# Designing a minibinder for a Nocardia TetR/AcrR regulator

The target, a TetR/AcrR family transcriptional regulator from Nocardia: MRSARETTAAFDADQLAAGIEGDPQAIRIIDAALAEFRDHGIDRVRMEHIARRAGLHRATVYRAFPSKDLLVTTALTVWLRRVLSGITTAVADHTDVRDRAAEGFAIALRTLRTDPLTNRILLADEGGQPFVITYGATLLAAARAFFAEQLRRADDLGDIDPDASAEIAARLSLTLLLIPDSYFSLETDEDARLFARRHLIPTAMR

The starting binder, 70 residues long: SDDDEELRAALERFKEIEEETGDYEEAFDDAGLEELLDGLDDDTEELLWQAIFTAKTEEERAAILDRIFS

The target's site combines positive side chains (Arg46, Arg58, Arg63, Lys68) with packing surfaces on His57, Ala59 and Tyr62. Every structure and outcome here is computationally predicted, not measured. Each variant is built on the best design so far, the current lead, and compared with it.

## Around the target's His57 and Tyr62

The binder's Phe28 rests against the target's His57, Arg58 and Ala59, and its Trp49 against Arg58, Ala59 and Tyr62. Should histidine in place of Phe28, with leucine in place of Trp49, boost binding?

No, expect a decline. His28 loses the target's Arg58, and Leu49 keeps only Tyr62. Reduced packing may contribute, but neither edit is tested alone.

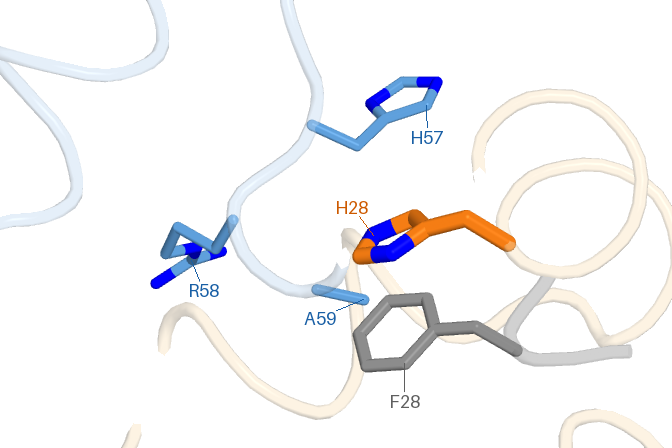
Histidine in place of Phe28 near the target's His57, Arg58 and Ala59, with the old side chain gray, the new one orange and target residues blue. Here and below, any dashes link polar atoms that lie close in one sampled model; the description keeps to bonds found in a majority of the models.

The binder's Glu25 touches the target's His57 and hydrogen-bonds to Thr60, while Phe53 lies against the target's Tyr62 and Arg63. Do alanine in place of Glu25 and glutamine in place of Phe53 reduce predicted affinity?

Yes, it seems to decrease. Ala25 keeps only His57, and Gln53 trades its packing for a hydrogen bond to Tyr62's backbone. Position 53 may need a nonpolar side chain.

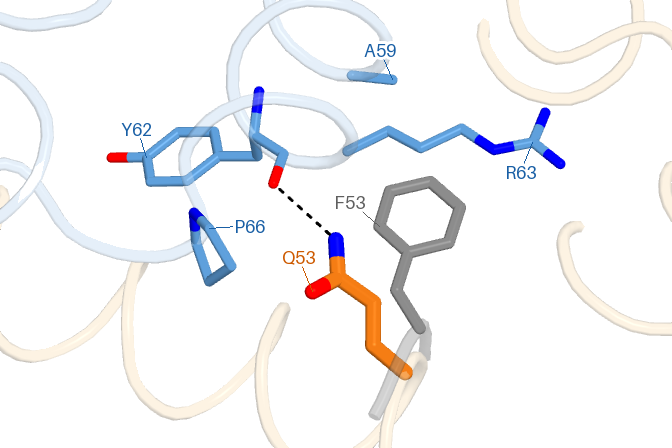
Glutamine in place of Phe53, near the target's Tyr62 and Arg63.

The binder's Glu46 touches the target's Ser67 and hydrogen-bonds to Lys68's backbone; Trp49 still spans the target's Arg58, Ala59 and Tyr62. Is predicted binding better with aspartate in place of Glu46 and methionine in place of Trp49, or not?

Better, yes, and both edits carry forward. Asp46 keeps the old contacts and adds a hydrogen bond to Tyr62. Met49 touches only Tyr62, as leucine did, so the shorter acid may be helping, though the credit cannot be divided.

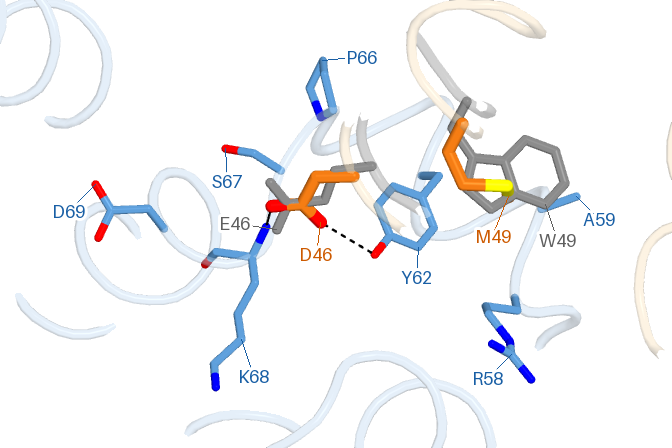
Aspartate in place of Glu46 and methionine in place of Trp49, near the target's Tyr62, Ser67 and Lys68.

## Around the target's Arg46 and Arg58

The binder's Leu40, in a loop, hydrogen-bonds through its backbone to the target's Arg46. With phenylalanine in place of Leu40, how does the variant compare with the current lead?

It is predicted to bind comparably, so leucine stays. The backbone bond persists, which probably explains why the side chain matters little.

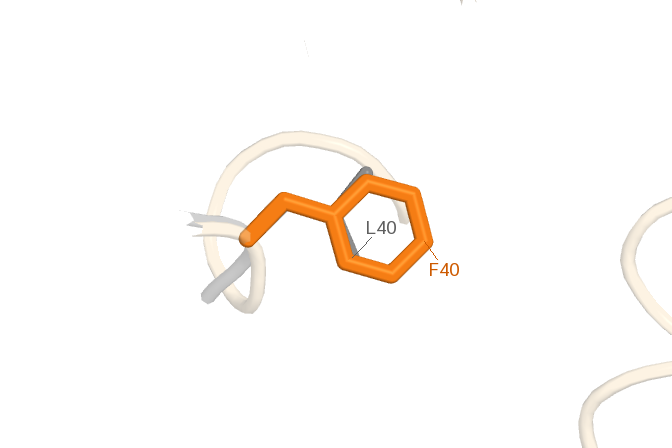
Phenylalanine in place of Leu40, with no target residue close enough to draw.

The binder's Tyr24 lies against the target's Ala59, Thr60 and Arg63, hydrogen-bonding to Thr60. Its Glu45 forms salt bridges with the target's Arg46 and Arg58, and both touches and hydrogen-bonds to Tyr62. With tryptophan in place of Tyr24 and lysine in place of Glu45, does the binder become less sticky?

Yes, far less sticky, by prediction. Trp24 reaches only Arg63, and Lys45 puts a positive charge beside Arg46. Exchanging attraction for repulsion is a likely cause, although the larger ring may contribute.

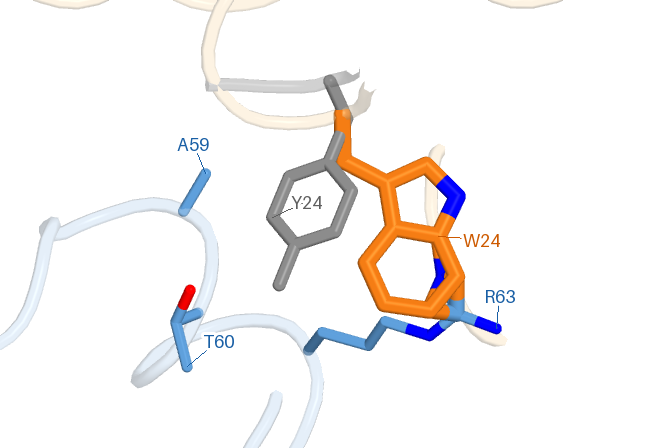
Tryptophan in place of Tyr24, near the target's Ala59, Thr60 and Arg63.

The binder's Leu37 leans on the target's Arg58, and its Asp46 engages Tyr62, Ser67 and Lys68. Should aspartate in place of Leu37, with valine in place of Asp46, boost binding?

No, a decline is expected. Asp37 gains a salt bridge to Arg58 and a hydrogen bond to Tyr62, but Val46 keeps only Ser67, and the binder's Leu40 and Glu45 lose their bonds to the target's Arg46. These losses plausibly outweigh the gains.

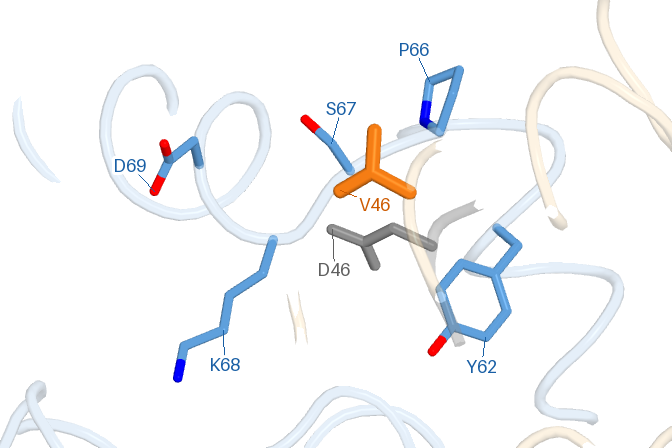
Valine in place of Asp46, near the target's Tyr62, Ser67 and Lys68.

## Along the binder's fourth helix

The binder's Phe53 now touches the target's Ala59 and Arg63. Does leucine in place of Phe53 reduce predicted affinity?

No, it seems to increase, and this variant becomes the current lead. Leu53 keeps both contacts and adds the target's Tyr62, suggesting that a compact nonpolar side chain fits better than a ring.

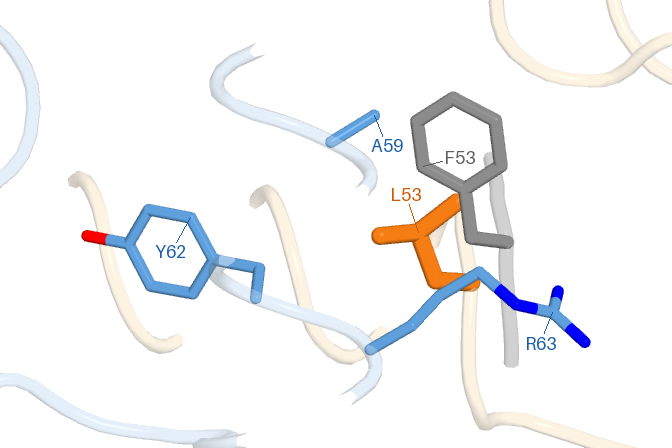
Leucine in place of Phe53, near the target's Ala59, Tyr62 and Arg63.

The binder's Met49 and Leu53 both meet the target's Ala59 and Tyr62, with Leu53 also reaching Arg63. Is predicted binding better with tryptophan in place of each, or not?

No, it is worse. Trp49 adds the target's Arg58, but Trp53 loses Ala59, and the binder's Glu45 loses its hydrogen bond to Tyr62. Two bulky rings may crowd this patch.

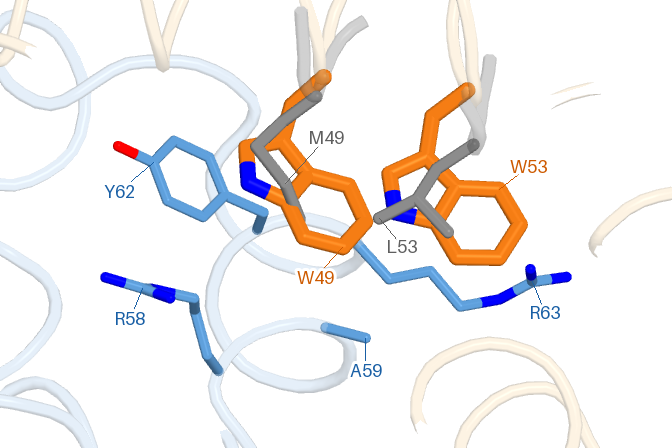
Tryptophan in place of both Met49 and Leu53, near the target's Arg58, Ala59, Tyr62 and Arg63.

The binder's Asp46 hydrogen-bonds to the target's Tyr62 and Lys68 and touches Ser67; its Thr54 has no lasting contact. With tryptophan in place of Asp46 and glutamate in place of Thr54, how does the variant compare with the current lead?

It is predicted to bind far worse. Glu54 finds no steady partner, while Trp46 spreads across the target's Met47, Tyr62, Phe65 through Lys68, and Leu71. The binder shifts, and the added packing apparently cannot replace aspartate's hydrogen bonds.

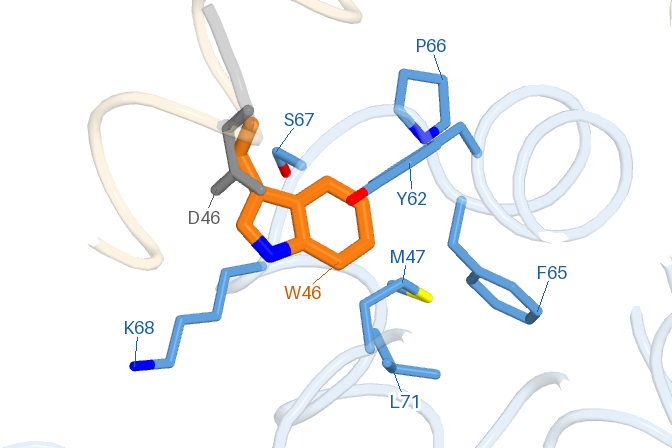
Tryptophan in place of Asp46, near the target's Met47, Tyr62, Phe65 and Lys68.

## The binder's second and third helices

The binder's Tyr24 still covers the target's Ala59, Thr60 and Arg63, and its Asp29 hydrogen-bonds to His57. With serine in place of Tyr24 and threonine in place of Asp29, does the binder become less sticky?

Yes, it is modelled as less sticky. Ser24 only grazes Arg63, and Thr29 hardly reaches His57. Either loss of contact could be responsible.

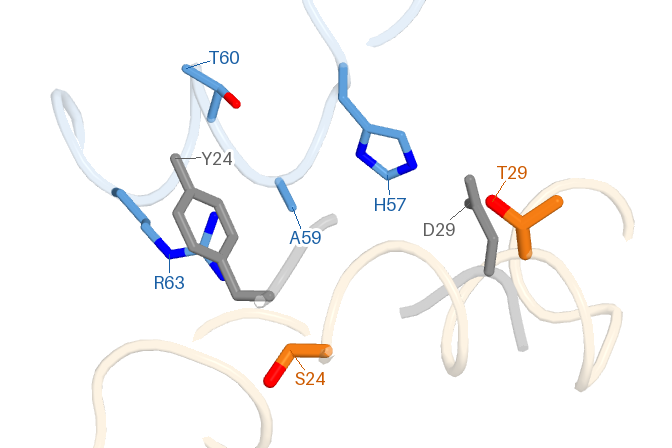
Serine in place of Tyr24 and threonine in place of Asp29, near the target's His57, Thr60 and Arg63.

The binder's Glu25 touches the target's His57 and hydrogen-bonds to Thr60, while the binder's Glu60, in its fifth helix, makes no consistent contact. Should arginine in place of Glu25, with aspartate in place of Glu60, boost binding?

No, expect a decline. Contacts at both positions are unchanged and do not explain it, although the binder's Phe28 loses the target's Ala59. Extra positive charge may be unwelcome near this basic site.

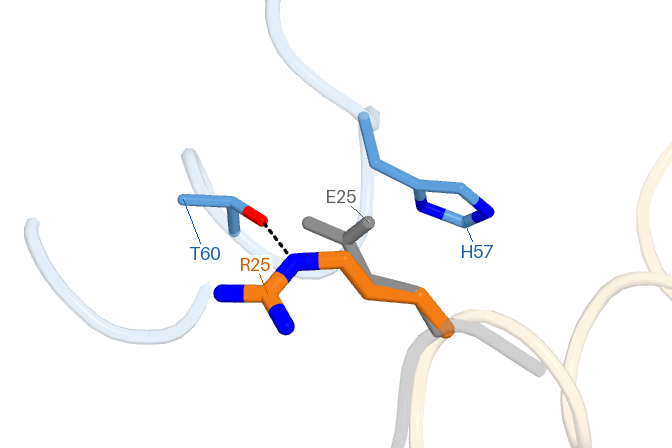
Arginine in place of Glu25, near the target's His57 and Thr60.

The binder's Tyr24 hydrogen-bonds to the target's Thr60 and also touches Ala59 and Arg63; Glu34 pairs with the target's Arg58. Do phenylalanine in place of Tyr24 and aspartate in place of Glu34 reduce predicted affinity?

No, it seems to increase, and both edits are kept. Phe24 touches only Ala59, and Asp34 retains the salt bridge. The binder's Asp38 now also pairs with Arg58, and its Leu37 backbone bonds to the target's Arg46. The gain may come from these neighbors, but neither edit can claim it alone.

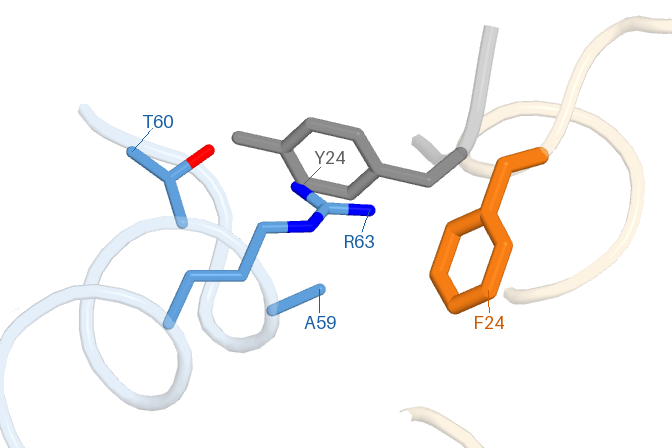
Phenylalanine in place of Tyr24, near the target's Ala59, Thr60 and Arg63.

The binder's Phe28 touches the target's His57, and its Asp38 pairs with Arg58 while lying near the target's negative Glu48. Is predicted binding better with histidine in place of Phe28 and arginine in place of Asp38, or not?

No, it is worse. His28 keeps His57. Arg38 pairs with Glu48, but gives up Arg58 and approaches the target's positive Arg52, possibly a poor trade. Histidine may share the blame.

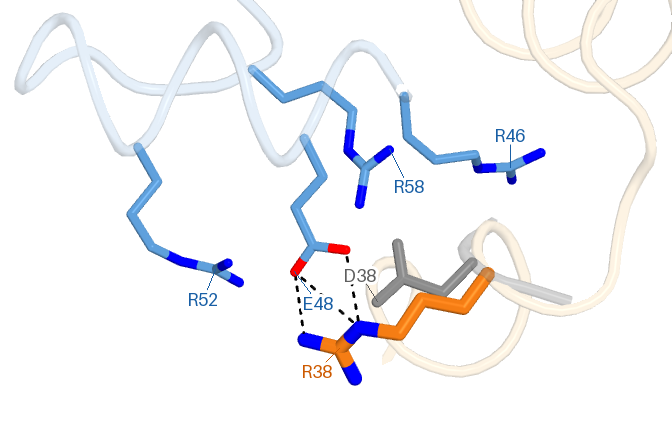
Arginine in place of Asp38, near the target's Glu48, Arg52 and Arg58.

The binder's Glu25 now touches only the target's His57. With phenylalanine in place of Glu25, does the binder become less sticky?

No, it is predicted to be about as sticky, and glutamate stays. Phe25 also touches only His57, so the ring seems to add nothing.

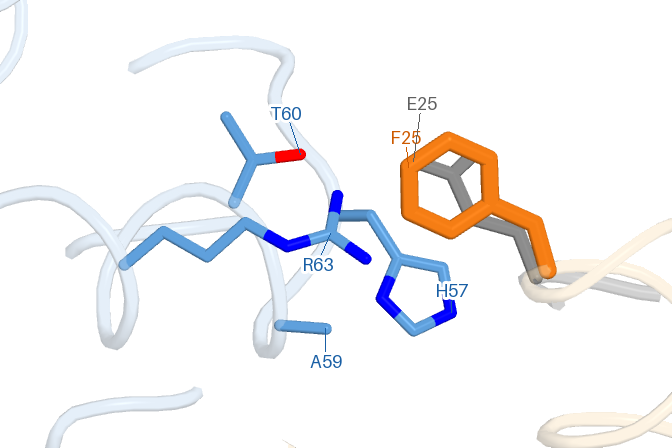
Phenylalanine in place of Glu25, near the target's His57 and Thr60.

## Between the target's arginines and Tyr62

The binder's Glu45 still bridges the target's Arg46 and Arg58 and hydrogen-bonds to Tyr62. With phenylalanine in place of Glu45, how does the variant compare with the current lead?

It is predicted to bind far worse. The binder can no longer be placed reliably, so its contacts are unknown. An uncharged ring cannot form those bonds, which suggests that they anchor the interface.

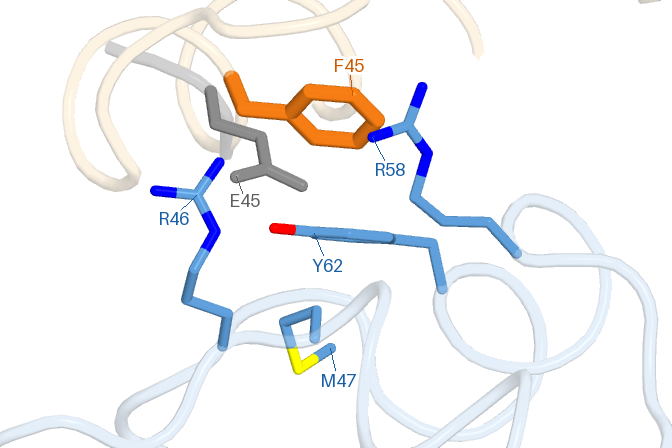
Phenylalanine in place of Glu45, with the target's Arg46, Arg58 and Tyr62.

## The whole interface

The best design carries Phe24, Asp34, Asp46, Met49 and Leu53, and is predicted to bind far better than the start: SDDDEELRAALERFKEIEEETGDFEEAFDDAGLDELLDGLDDDTEDLLMQAILTAKTEEERAAILDRIFS

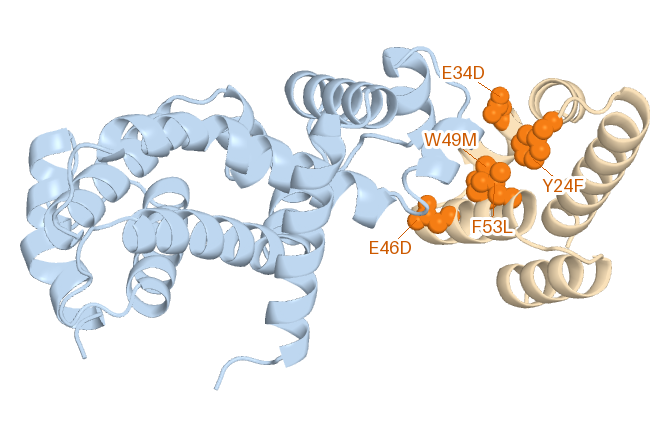
The final complex, with the target pale blue, the binder pale orange and side chains that differ from the start as orange spheres.

The predictions favor an acidic binder face, most clearly glutamate at 45. Aspartates at 34 and 38 meet the target's Arg58, one at 42 meets Arg46 and Lys68, and one at 46 hydrogen-bonds to Tyr62 and Lys68's backbone.

For packing, they favor moderately sized nonpolar side chains against the target's Tyr62: leucine at 53 and, less certainly, methionine at 49. Phenylalanines at 24 and 28 appear to suit the target's Ala59 and His57, while phenylalanine at 25 or 40 brings no predicted gain.

Above all, the predictions argue against removing the acid at 45. On the evidence of paired edits, they also disfavor positive charges at 25, 38 or 45, nonpolar residues at 46, serine at 24, histidine at 28, and glutamine or tryptophan at 53.